User: The target is an ArnR1-like winged helix-turn-helix domain-containing protein from a Candidatus Bathyarchaeota archaeon.

Target sequence: MRGGARREGTPRLDGLRRFLKAVKELGPTSVYHAARESGLPYITAYRYTRYCLEKGLMASLRESGRGSLQLILTERGQKLLEALKALAAPEPAA

Starting minibinder: QMSIFEIFKVLFGTFSKKELLEIFKEMLSSSKFRRIIKGTDDEKDAKKYWEKFKKMADEYFEKLKQ

Predicted structure:
Amino acid sequence: MRGGARREGTPRLDGLRRFLKAVKELGPTSVYHAARESGLPYITAYRYTRYCLEKGLMASLRESGRGSLQLILTERGQKLLEALKALAAPEPAA
Amino acid sequence: QMSIFEIFKVLFGTFSKKELLEIFKEMLSSSKFRRIIKGTDDEKDAKKYWEKFKKMADEYFEKLKQ
């Protein structure tokens, strides 16, 4: 099934930057906590999580007794975060 | 800190060609991106940004061949 075409849109760079930053700062962390920290709706953070895991930008850890997925940035994810931070240099006040 | 070349190197190494086309269109429409590349948000210069960006991309891929 080529259903991936319905989801072909790349995550928006601003939202992705915030999500990667949240996981870096909180990690290891859950999708829920990273979503809250990044200001993303949970469903969006869930989609970004799948995307980042597929791209190797994050890794998942599963700890006995926790029950929730724990996320960390990989080296590739850290490099992407740094590039996205540089692109998002603060804008002057309008 | 990161030069624009270093930024694009990371993007090119991360995203597929199809994804880069989507990202690129969005970046070229952004006043932030035009300010980073050109120091201005004049949309009429978008063609010049595009040509400069293509030149940087060509240089990046040529270096990968070497």

Model: All structures and binding effects here are computed, not measured.

User: What does F15L+K32Y do to the binder?

Model: F15 rests against target Y51 and L80, while K32 has no steady partner. The variant ranks worse, so the start remains the reference. In a shifted pose, L15 keeps only target L80, and Y32 meets target L87, A89 and P90. Losing the aromatic contact with Y51 may outweigh these additions.

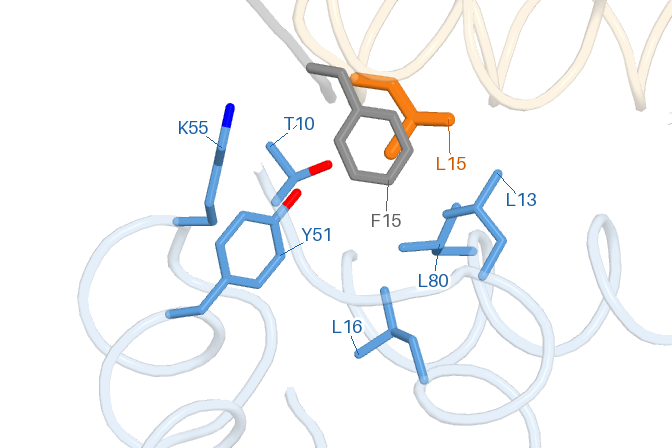
F15L near target Y51 and L80, with the old side chain gray, the new one orange and target residues blue. Each close-up shows one of several predicted models, with close polar atoms joined by dashes; a bond that most other predictions lack is treated as absent in the text.

User: What about G13Y+T14W?

Model: G13 grazes target R76, and T14 sits against target L57 and L80. Predicted binding is far weaker. No reliable pose emerges, perhaps because two bulky rings crowd this end of binder helix 1.

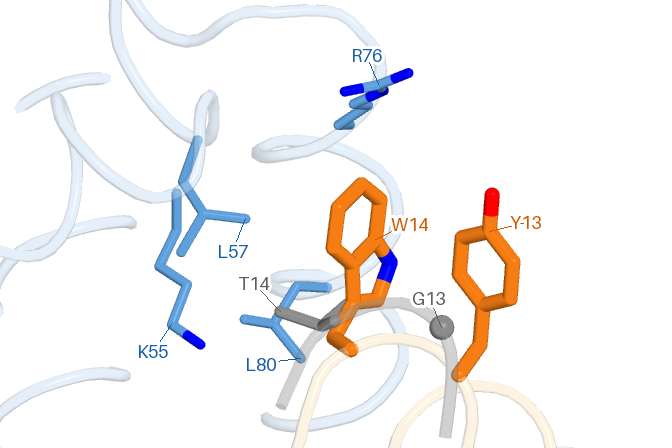
G13Y+T14W beside target K55, L57, R76 and L80.

User: And M27L+K32R?

Model: M27, in helix 2, touches target L13 and L87, while K32 is free. This is a predicted gain and becomes the reference. L27 keeps target L13, and R32 brushes target L87 and A89. Binder T14, E26 and F33 gain contacts with target K55, L13 and L87, respectively. The binder may seat better, though neither mutation is isolated.

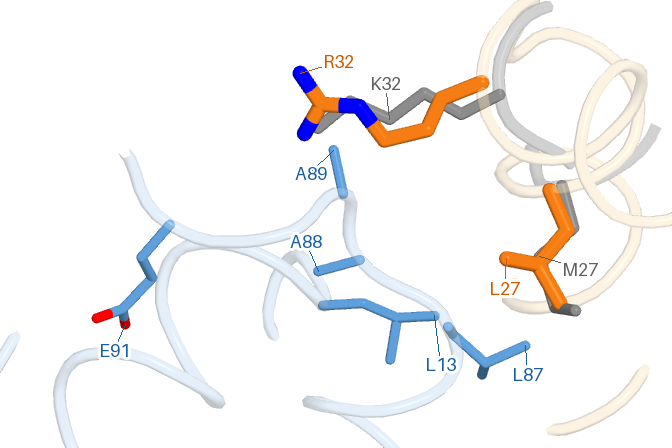
M27L+K32R with target L13, L87 and A89.

User: How does F15H+E26Q fare?

Model: F15 contacts target Y51 and L80. E26 lies against target R12 and L13, hydrogen-bonding to the latter's backbone. Predicted affinity falls sharply, and the pose is uncertain. Histidine is aromatic but may be too polar for this patch.

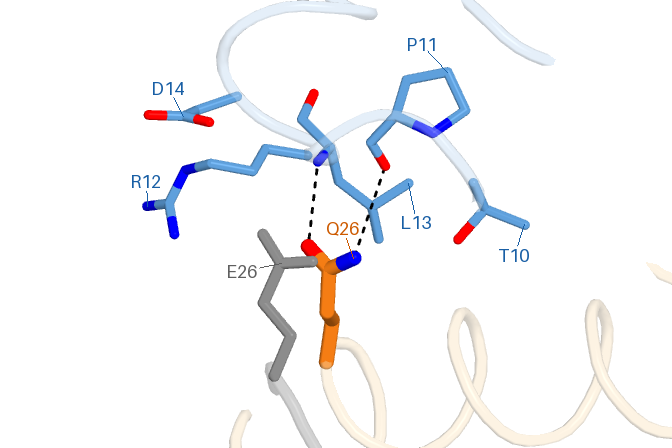
E26Q near target R12, L13 and D14.

User: What happens with F15E+E22R?

Model: F15 covers target Y51 and L80, and E22 hydrogen-bonds to target T10. The predicted loss is large, with no dependable pose. Burying a carboxylate against hydrophobic side chains is probably costly, though R22 may contribute.

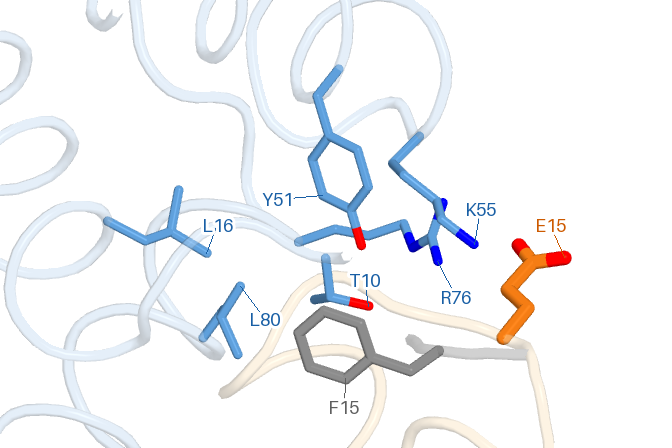
F15E laid onto the reference pose, near target Y51 and L80.

User: And E19D+E26K?

Model: E19 touches target T10, hydrogen-bonds to Y51 and forms a salt bridge with K55. E26 engages target R12 and L13. The variant underperforms in silico. The shorter D19 keeps the Y51 bond but loses the bridge, and K26 puts positive charge near target R12. Both plausibly hurt.

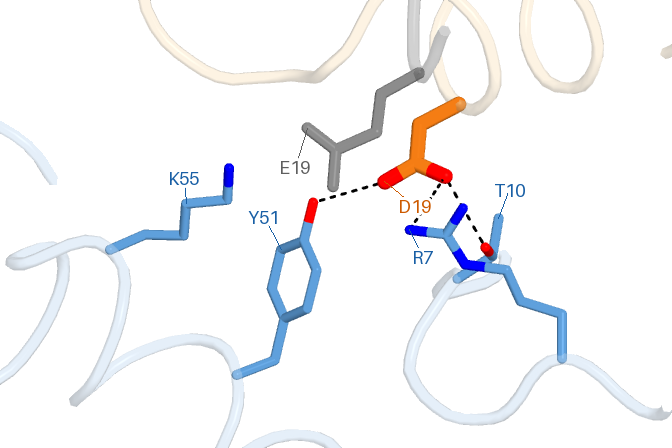
E19D with target T10, Y51 and K55.

User: What about I7V+K18E+L27F+E51K?

Model: I7 touches target A86 and L87, and L27 touches target L13. Binder K18 and E51 have no steady partners. Predicted binding is weaker. V7 meets target A83 and L87, F27 trades target L13 for L87, and binder E22 and E26 lose hydrogen bonds. The larger ring may unsettle helix 2.

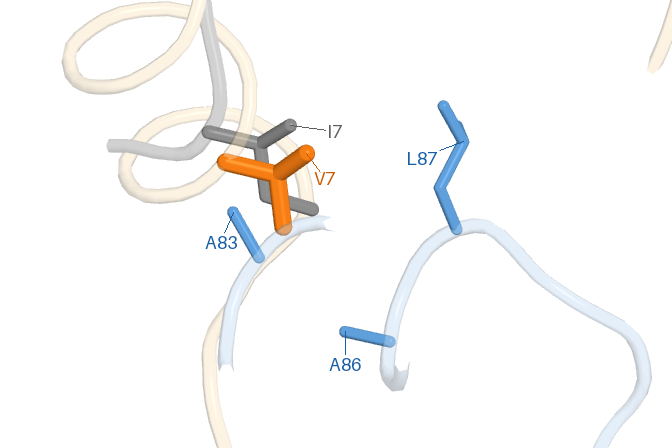
I7V beside target A83, A86 and L87.

User: How does S16Q+L27A compare?

Model: S16 skims target K55, and L27 leans on target L13. It ranks worse. Q16 still skims K55, but A27 hardly reaches L13, and binder E22 loses its bond to target T10. Alanine is probably too short here.

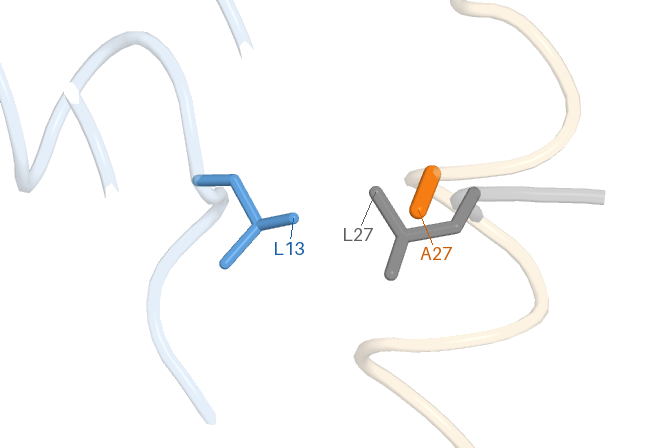
L27A with target L13.

User: And S31P+A57I?

Model: Neither binder S31, in helix 3, nor A57, in helix 4, steadily touches the target. The variant outperforms in silico and becomes the reference. The new residues make no steady contact either, so contacts don't explain it. Proline might stiffen the start of helix 3, or isoleucine might improve internal packing.

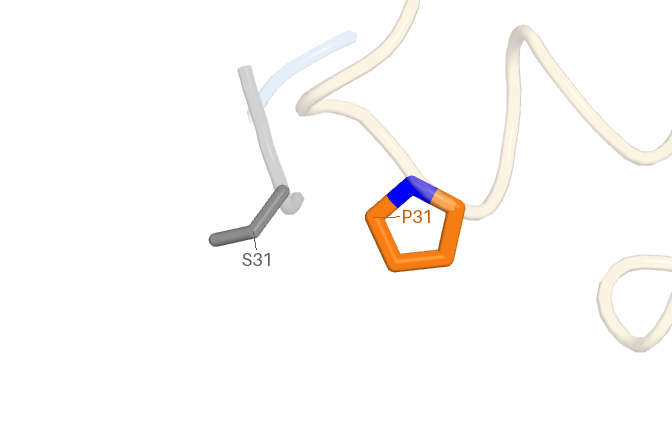
S31P with the old binder laid onto the new pose and no target residue close enough to draw.

User: What does F15D+S30Y do?

Model: In this reference, F15 touches target T10, Y51 and L80, and loop residue S30 hydrogen-bonds to the backbone of target L87. Predicted affinity falls steeply, with no trustworthy pose. Aspartate likely suits the hydrophobic patch poorly, and tyrosine may not fit where serine does.

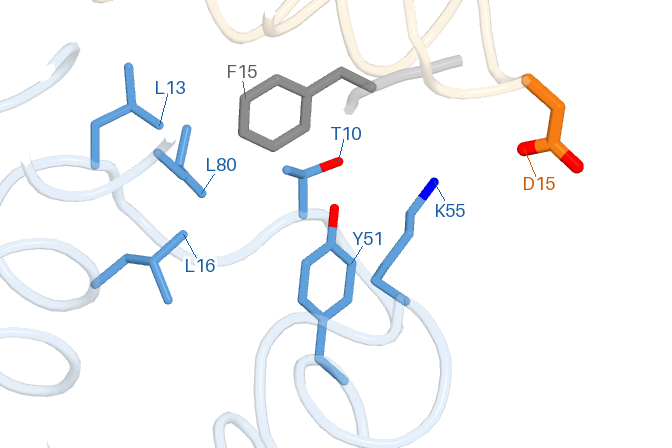
F15D laid onto the reference pose, near target T10, Y51 and L80.

User: What about L11I+E19M+L27E+S30T?

Model: L11 grazes target L80 and L87, E19 bonds to target Y51 and K55, L27 touches target L13, and S30 bonds to target L87. It ranks far worse. I11 reaches target L84, but M19 keeps only packing contacts, E27 just brushes target R12 and L13, and T30 disengages. The lost polar bonds probably matter.

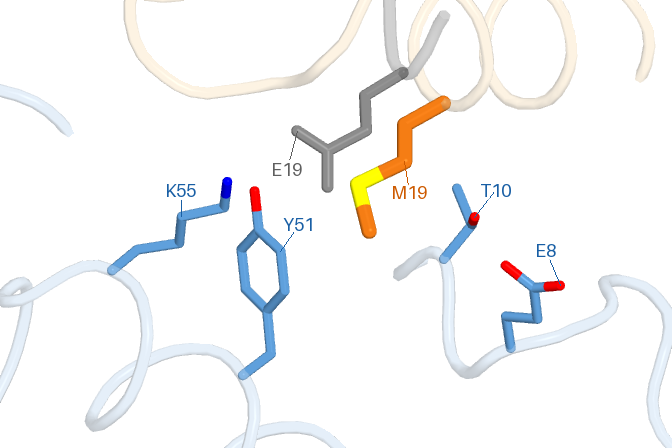
E19M among target T10, Y51 and K55.

User: And I7T+E26D+L27G+R35F?

Model: I7 meets target A86 and L87, E26 and L27 share target L13, and R35 forms a salt bridge with target E91. The result is a predicted loss. T7 touches target A83 and L87, and D26 pairs with target R6, while G27 and F35 lack steady partners. The new salt bridge apparently cannot repay the lost contacts.

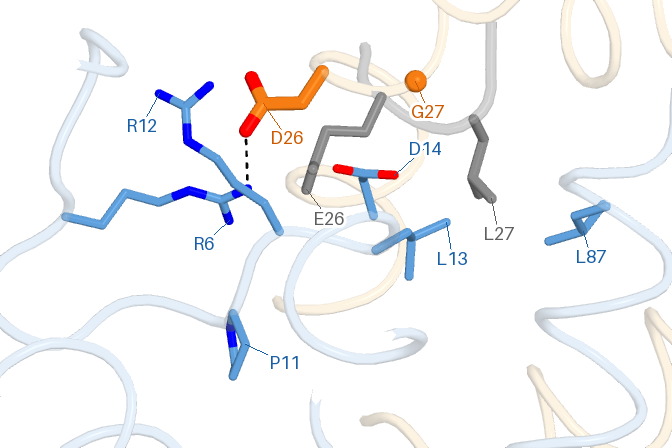
E26D+L27G with target R6, R12 and L13.

User: How does F15I+E19T fare?

Model: Both original residues touch target T10 and Y51, with F15 also reaching L80 and E19 reaching K55. Predicted binding is much weaker, and the pose is unresolved. Shorter, beta-branched side chains may fail to hold Y51 from either position.

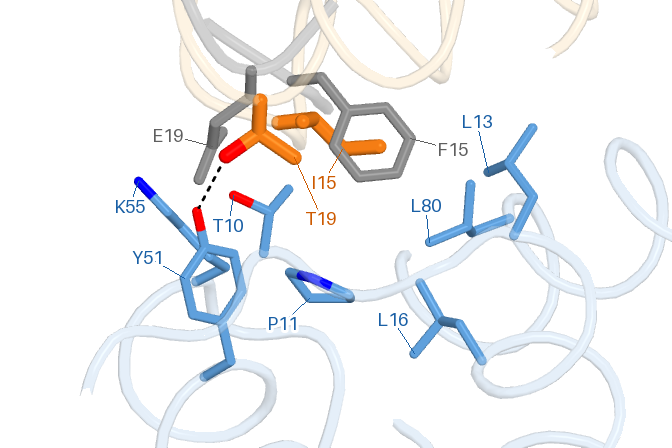
F15I+E19T near target T10, Y51, K55 and L80.

User: What happens with L27F+S30K?

Model: L27 contacts target L13, and S30 bonds to the backbone of target L87. This one underperforms in silico. F27 retains L13, but K30 has no steady partner. The missing hydrogen bond is a plausible cause, as is the ring's bulk.

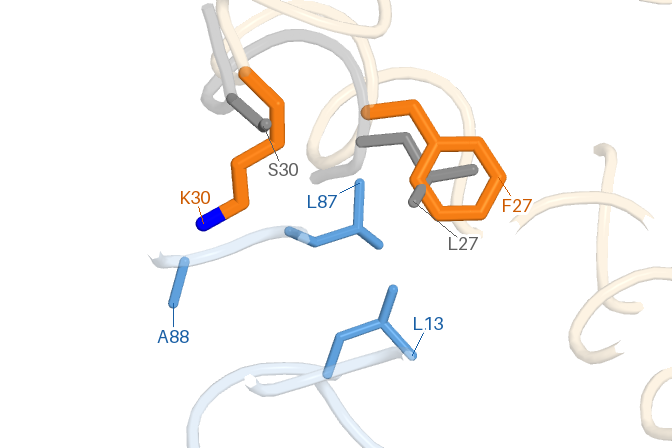
L27F+S30K beside target L13, L87 and A88.

User: And T14Y+E19S+E26D+R32K?

Model: T14 touches target L57 and bonds through its backbone to K55. E19 holds target Y51 and K55, while E26 and R32 bond to the target backbone at L13 and A86, respectively. There is a large predicted loss. In a shifted pose, Y14 meets target L57, R76 and L80, S19 keeps only target T10, D26 disengages, and K32 grazes target A88. Tyrosine may displace the binder while the shorter residues give up anchors.

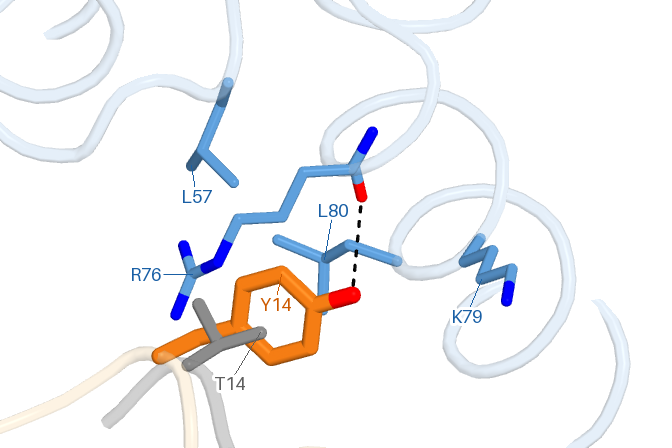
T14Y with target L57, R76, K79 and L80.

User: What about S16D+E26Y?

Model: S16 lightly touches target K55, and E26 engages target R12 and L13. Predicted affinity falls. D16 stays marginal, and Y26 only brushes L13, suggesting that a ring cannot replace glutamate's hydrogen bond to the target backbone.

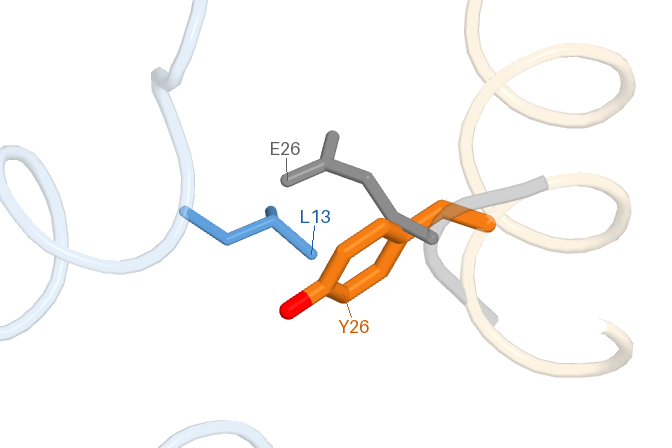
E26Y near target L13, with the old binder laid onto the new pose.

User: How does V10P+L27E compare?

Model: V10 nestles against target K79, L80 and A83, and L27 against target L13. It ranks worse. E27 still touches L13, but P10 loses its contacts, the pose moves, and binder M2 leaves target E82 and A83. Proline, which lacks a backbone NH, probably distorts helix 1.

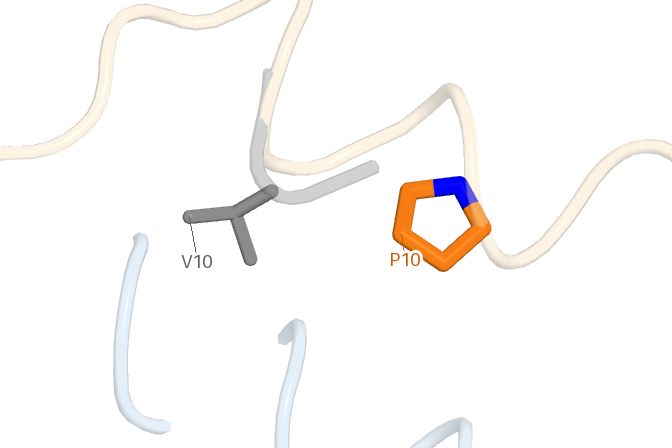
V10P with the old binder laid onto the new pose and no target residue within drawing range.

User: And K9E+I23A+E43S+K54E?

Model: Of these binder residues, only I23 steadily touches the target, at L13. Predicted affinity rises, making this the reference. A23 keeps that contact, binder F15 gains target L13 and L16, and E26 adds a bond to the backbone of target D14, although binder F33 leaves target L87. Alanine may let helix 2 settle closer, but the three charge changes could also contribute.

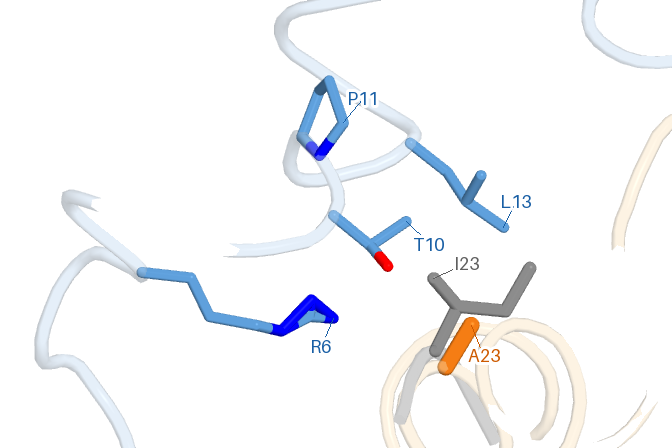
I23A with target R6, T10, P11 and L13.

User: Which design is best overall?

Model: The one carrying M27L+K32R, S31P+A57I and K9E+I23A+E43S+K54E. It ranks far better than the start, with a confidently modelled interface.

Its sequence: QMSIFEIFEVLFGTFSKKELLEAFKELLSSPRFRRIIKGTDDSKDAKKYWEKFEKMIDEYFEKLKQ

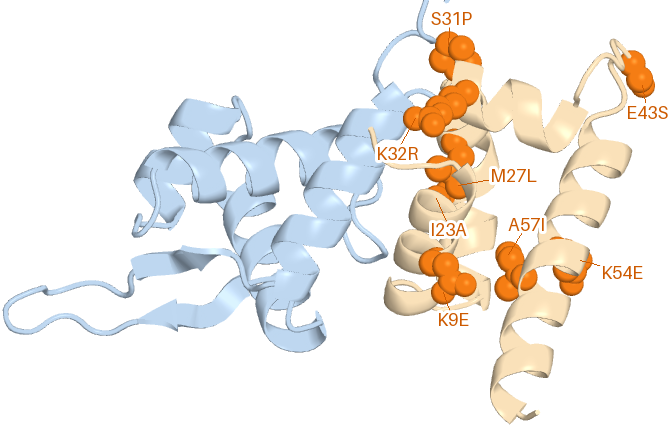
The whole final complex, with the target pale blue, the binder pale orange and side chains that differ from the start as orange spheres.

User: What does this target want from a binder?

Model: The predictions favor a hydrophobic center edged with polar anchors, though every variant combines mutations, so individual preferences are inferred. Binder M2, I7 and V10 supply nonpolar side chains along the target helix spanning K79 to L87. Phenylalanine at binder position 15 covers target L13, L16, Y51 and L80, and every variant replacing it ranks worse. Against target L13, the best design pairs a small alanine at 23 with a medium-sized leucine at 27.

Around that center, the predictions favor glutamate's reach and charge at 19, for target Y51 and K55, and at 26, for the target backbone at L13 and D14. Binder E22 bonds to target T10, the small S30 to the backbone of target L87, and R35 to target E91.

They disfavor bulky rings at binder positions 13 and 14, polar or charged residues at 15, proline at 10, shortening the glutamates at 19 and 26, replacing S30, and tiny, acidic or aromatic residues at 27.